The target, a DUF982 domain-containing protein from Phyllobacteriaceae: MTSLAFLVPVPVRTNGVINDITTVREALVFLNQWPKPRRGPVYGCAVRSCNAAIAGQMTTDQARKAFVGFARIARILADSDFPLPNEANPAERSPKDRRFS

The starting design, an 87-residue minibinder: PPSPAERRRTIRRAFRLIREGLRLLRRKVRRAIEEGEDTEYKRYVFAYLAWYLSALASLLERRERRGRDARGVLAFAEDAYRAVEEA

In silico complex, binder last:
């Protein structure tokens, strides 16, 4: 099956080792191996976003953002230059999003 | 494939869950601040969920506009709502 490649790799640190996650499928493998007690409240969202990208329902970039957000919350994102997802930004671009937040 | 009526019901249900999820999230943010539990961890989780719900709303609008099946987005909204409850 064709992997959905990230434009920019996501560096994750586990047990002191940094691994670059480069595709949606690699992100799913990582998530599937992530220990159940450490999954936290956003794990499911990240898994479903990656599956959605494979199914063509979300873009690769949306899945990447979901995975980066998971990695940051789990405190395994290796590069502090990786941004948080933009949806918490007050300059949210969609007028409809303004209505909900 | 679902009928137009079924698709409309699914879309309405998904939008309702997203709206209810945002409302619940706002309550949890307020409560965390009031109780002095507004930690860095909770701030990141709340920001993530706000972003995710907003992204789902945008996706749902596109599915509605294009007349496409929204059952996948409903499932995402259900998962997001549960994540807000757990936060």
């Amino acid at each position: 099956m064709t992997s959905l490649a990230f434009l920019v790799p996501v560096p994750v640190r586990t047990n002191g080792v940094i691994n670059d996650i480069t595709t949606v499928r690699e992100a799913l493998v990582f998530l599937n191996q992530w220990p159940k007690p450490r999954r936290g409240p956003v794990y499911g969202c990240a898994v479903r976003s990656c599956n959605a990208a494979i199914a063509g329902q979300m873009t690769t970039d949306q899945a990447r953002k979901a995975f980066v957000g998971f990695a940051r919350i789990a405190r395994i994102l290796a590069d502090s230059d990786f941004p948080l997802p933009n949806e918490a930004n007050p300059a949210e671009r969609s007028p409809k999003d303004r209505r909900f937040s | 494939p679902p009928s137009p009526a079924e698709r409309r019901r699914t879309i309405r249900r998904a939008f309702r869950l997203i709206r209810e999820g945002l409302r619940l999230l706002r309550r949890k943010v307020r409560r965390a601040i009031e109780e002095g539990e507004d930690t860095e961890y909770k701030r990141y989780v709340f920001a993530y969920l706000a972003w995710y719900l907003s992204a789902l709303a945008s996706l749902l609008e596109r599915r509605e506009r294009r007349g496409r099946d929204a059952r996948g987005v409903l499932a995402f909204a259900e998962d997001a709502y549960r994540a807000v409850e757990e936060a």

The site is mostly helical. Target residues P41, V42, C45, A66, G69 and I73 form a largely nonpolar patch, which extends toward A52 and M58 and is bordered by the basic side chains of R48, K65, R72 and R75. The binder covers it mainly with helix 2, while helix 3 contributes F76 and D79.

All structures and binding outcomes here are computational predictions, and none has been checked by experiment. Each design is made from the best one so far, the incumbent, and compared with it.

## Design 1: positions 52 and 76

Changing Y to L at position 52 and F to E at position 76 is predicted to be damaging. In the incumbent, binder Y52 rests on target C45, and binder F76 lies against target R48, A52 and M58. The variant has no reliable pose. Losing two rings and putting a charge near nonpolar residues may cost packing, but the two effects cannot be separated.

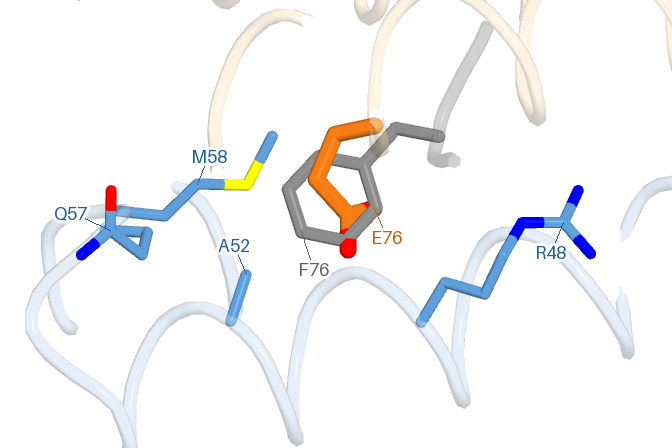
F to E at position 76, with the old side chain in gray, the new one in orange and target R48, A52, Q57 and M58 in blue. These views use one predicted model apiece and draw its polar contacts as dashes; the text follows the consensus of the predictions, so the two can differ.

## Design 2: positions 51 and 59

With W to Y at position 51 and L to M at position 59, the modelled interface deteriorates. Binder W51 originally covers target K65 and A66, and binder L59 meets target M58. Both replacements are chemically conservative, and without a trustworthy model of the new complex, the contacts do not explain the loss.

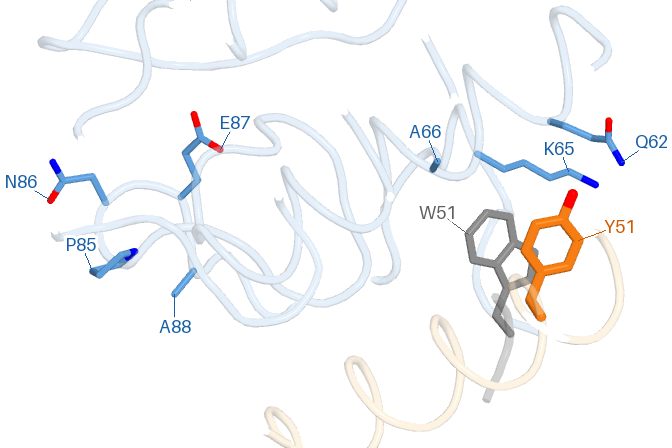
W to Y at position 51, shown with target residues including Q62, K65 and A66.

## Design 3: position 79

A single change, D to Y at position 79, is expected to give a weaker binder. The aspartate hydrogen-bonds to the backbone of target C45 and leans on target R48. The tyrosine's placement is uncertain, but a bulky ring probably cannot reproduce the close polar contact of a short carboxylate.

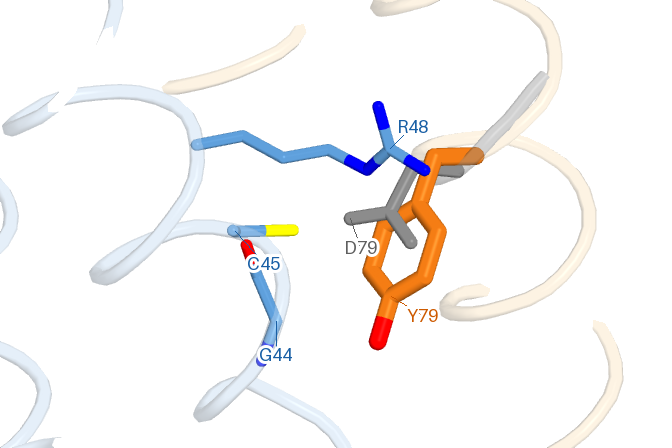
D to Y at position 79, with target G44, C45 and R48.

## Design 4: positions 19 and 63

The predicted effect of R to E at position 19 with R to P at position 63 is negative. In the incumbent, binder R19 touches target F100, and binder R63 hydrogen-bonds to the backbone of target Q57. No dependable pose emerges. Proline cannot donate that bond and may distort helix 2, though the charge reversal on helix 1 could also matter.

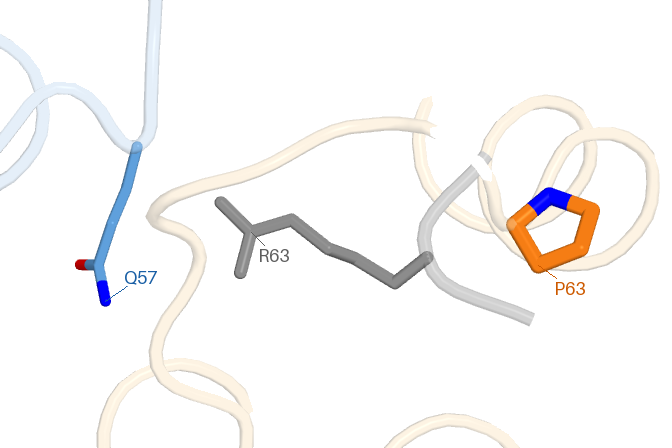
R to P at position 63, overlaid on the incumbent's pose, with target Q57.

## Design 5: positions 63 and 79

This design pairs R to K at position 63 with D to N at position 79, and the modelled interface deteriorates. The original side chains hydrogen-bond to the target backbone at Q57 and C45, respectively. The new contacts are unresolved. Lysine's shorter reach could be responsible, as could the loss of negative charge beside target R48.

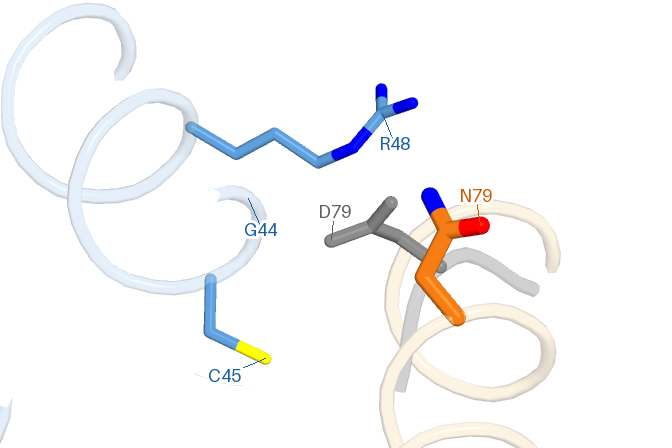
D to N at position 79, with target G44, C45 and R48.

## Design 6: positions 41 and 83

Y to E at position 41, together with A to M at position 83, is predicted to be damaging. Binder Y41 sits against target I73, while binder A83 only grazes target P41 and C45. The variant cannot be placed with confidence. Glutamate may be a poor partner for isoleucine, or methionine may crowd the interface.

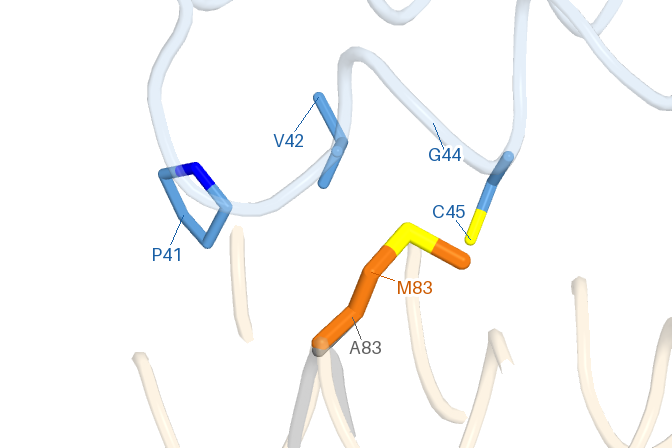
A to M at position 83, superimposed on the incumbent's pose, with target P41, V42, G44 and C45.

## Design 7: positions 19 and 76

Combining R to K at position 19 with F to R at position 76 has a negative predicted effect. Binder R19 contacts target F100 in the incumbent, and binder F76 covers target R48, A52 and M58. An arginine there might be repelled by target R48, but the new pose is uncertain and neither change is tested alone.

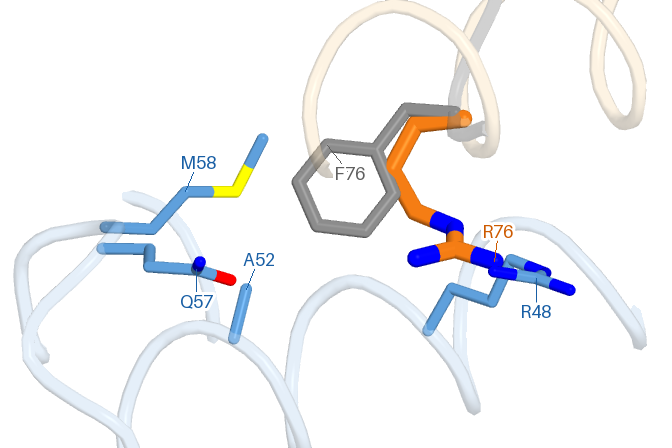
F to R at position 76, laid onto the incumbent's pose, with target R48, A52, Q57 and M58.

## Design 8: positions 45 and 61

V to I at position 45 and E to S at position 61 are predicted to be tolerated, with no clear gain, so neither is kept. Binder V45 touches target P41 and I73, whereas the isoleucine retains only I73. Position 61 makes no lasting target contact in either form. Binder Y48 also loses its contact with target I73 and its hydrogen bond to the target A66 backbone, suggesting that this bond is dispensable.

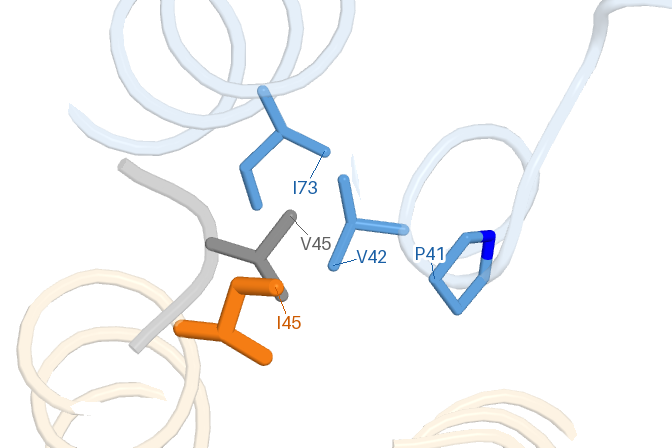
V to I at position 45, with target P41, V42 and I73.

## Design 9: positions 48 and 75

With Y to L at position 48 and A to W at position 75, the design is expected to be a weaker binder. Binder Y48 spans target V42, C45, A66, G69 and I73, while binder A75 only brushes target R48. The variant finds no convincing pose. Leucine may fill the central patch less well than a ring, or tryptophan may be too large for its position.

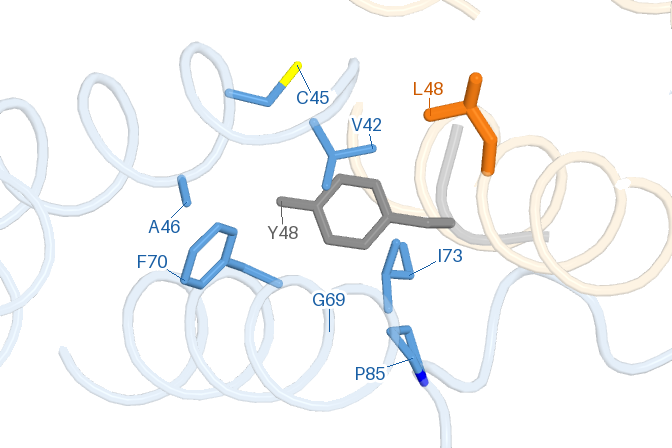
Y to L at position 48, overlaid on the incumbent's pose, with target residues including V42, C45, G69 and I73.

## Design 10: position 51

The predicted effect of W to I at position 51 is about neutral, and the incumbent stays. The tryptophan lies over target K65 and A66, whereas the isoleucine makes no consistent target contact and the binder shifts. The large ring therefore seems unnecessary, although the shift may compensate for its loss.

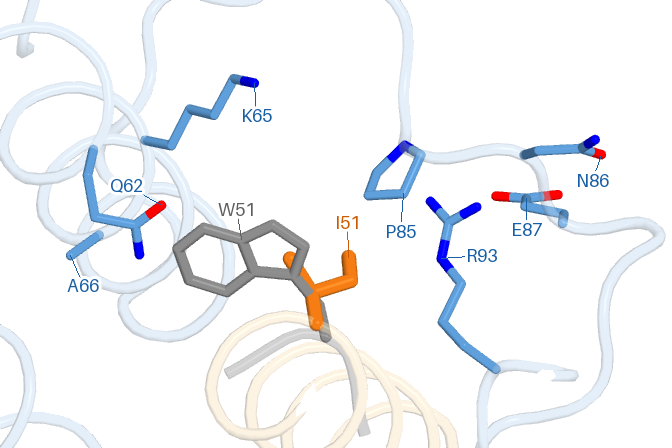
W to I at position 51, with target residues including Q62, K65 and A66.

## Design 11: positions 41 and 61

After Y to L at position 41 and E to D at position 61, the modelled interface deteriorates. Of the original residues, only binder Y41 steadily touches the target, at I73, and the variant's contacts cannot be assigned. Since design 6 also removes this tyrosine, its ring may matter, though both designs carry a second change.

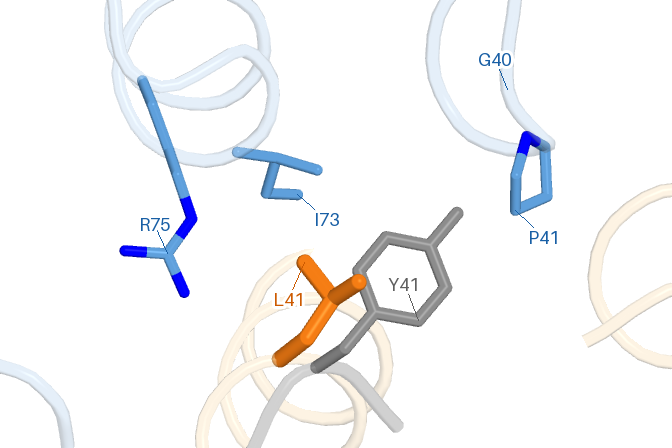
Y to L at position 41, with target G40, P41, I73 and R75.

## Design 12: positions 52 and 75

Y to Q at position 52 with A to E at position 75 is predicted to be damaging. Binder Y52 covers target C45, and binder A75 hardly reaches target R48. No reliable pose is available to show whether the glutamate pairs with that arginine. As in design 1, losing the ring over target C45 is a plausible but unproven cause.

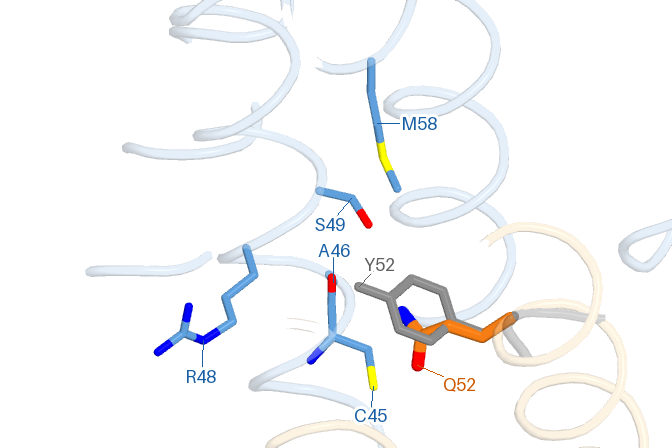
Y to Q at position 52, superimposed on the incumbent's pose, with target residues including C45, S49 and M58.

## Design 13: position 48

With Y to F at position 48, the modelled interface improves greatly, and this design becomes the incumbent. Phenylalanine keeps the tyrosine's contacts with target V42, C45, A66, G69 and I73, giving up the hydroxyl and its hydrogen bond to the A66 backbone. In such nonpolar surroundings, stripping water from a hydroxyl probably costs more than the bond repays. Read alongside design 9, this points to a preference for a ring without a polar tip.

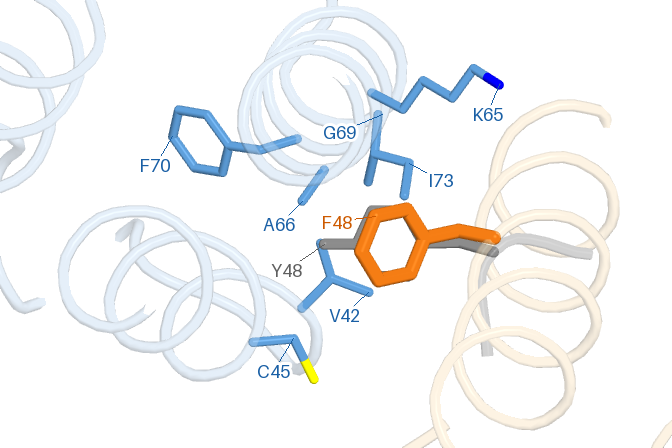
Y to F at position 48, with target residues including V42, C45, A66, G69 and I73.

## Design 14: position 40

E to D at position 40 leaves the modelled interface about as good as before and is not carried forward. Binder E40 forms a salt bridge with target R75, while the shorter aspartate has no stable target contact. The bridge apparently adds little, as is common for charge pairs exposed to water.

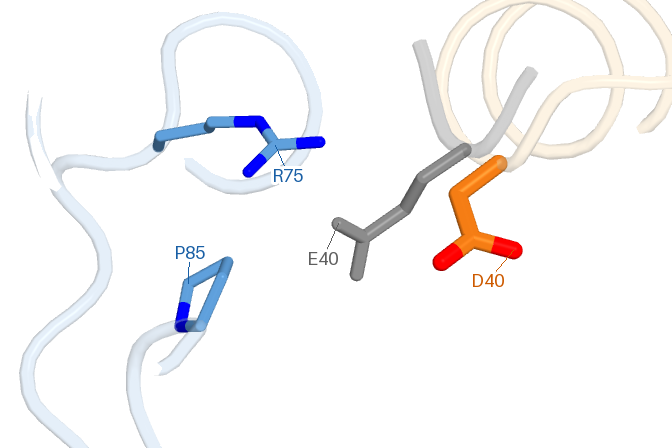
E to D at position 40, with target R75 and P85.

## Design 15: positions 44 and 55

Y to E at position 44 and A to L at position 55 are predicted to be highly advantageous together, and both join F48 in the incumbent. The glutamate keeps the tyrosine's contact with target R72 and adds a salt bridge to target R75. The leucine reaches target M58 and Q62, where alanine had no steady contact. Charge matching and added nonpolar packing could each contribute, and neither can be credited alone.

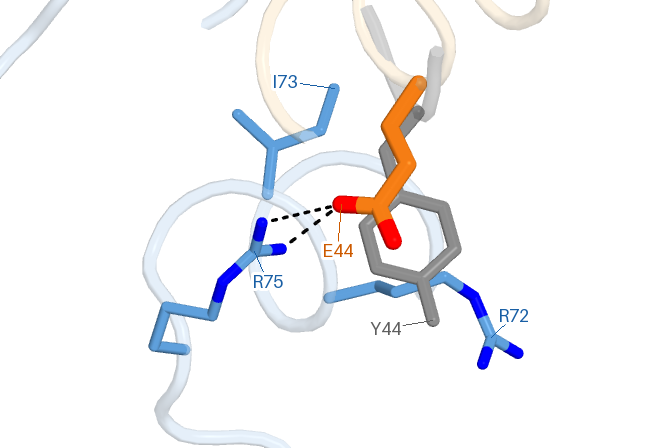
Y to E at position 44, with target R72, I73 and R75.

## Design 16: positions 40 and 83

E to W at position 40 with A to D at position 83 is expected to give a stronger binder, and both changes are kept. Binder E40 only skims target R75 in the incumbent, whereas tryptophan lies against target R72 and R75. Position 83 goes from marginal contact with target P41 and C45 to a salt bridge with target R48.

The pose also shifts: binder E44 moves its salt bridge from target R75 to R72 and gains contact with target I73. Arginines pair well with both aromatic faces and carboxylates, so either change, or the shift itself, may account for the gain.

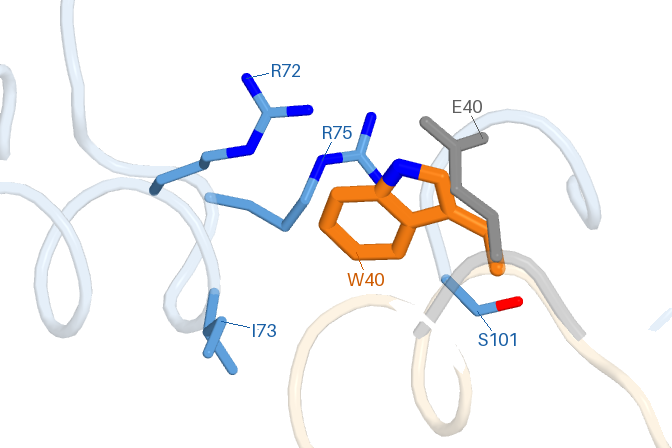
E to W at position 40, with target R72, I73, R75 and S101.

## The resulting binder

Design 16 is the best overall and is predicted to be a far stronger binder than the start. It carries W40, E44, F48, L55 and D83 as its changed residues.

Its sequence: PPSPAERRRTIRRAFRLIREGLRLLRRKVRRAIEEGEDTWYKREVFAFLAWYLSLLASLLERRERRGRDARGVLAFAEDAYRDVEEA

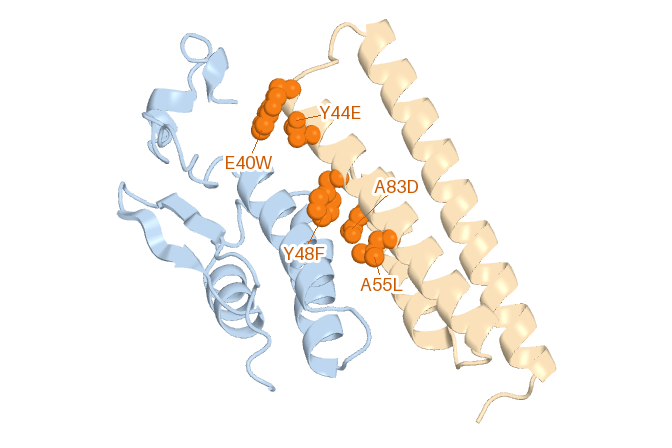
The whole final complex, with the target in pale blue, the binder in pale orange and side chains that differ from the start as orange spheres.

The predictions favor a nonpolar center with acidic side chains at its edges. The clearest preference is for phenylalanine at binder position 48, over target V42, C45, A66, G69 and I73. Around it, binder Y41 and V45 cover target I73, while binder Y52, L55, L59 and F76 gather around target M58. At the edges, binder D79 and D83 pair with target R48, binder E44 pairs with target R72, and binder W40 lies against target R72 and R75. Positions 45 and 51 appear to accept isoleucine.

The predictions argue against a hydroxyl on the ring at binder position 48 and against tyrosine at 79. Less firmly, because these changes come in pairs, they disfavor removing the rings at 41, 48 or 52, placing either charge at 76, neutralizing 79 and putting proline into helix 2.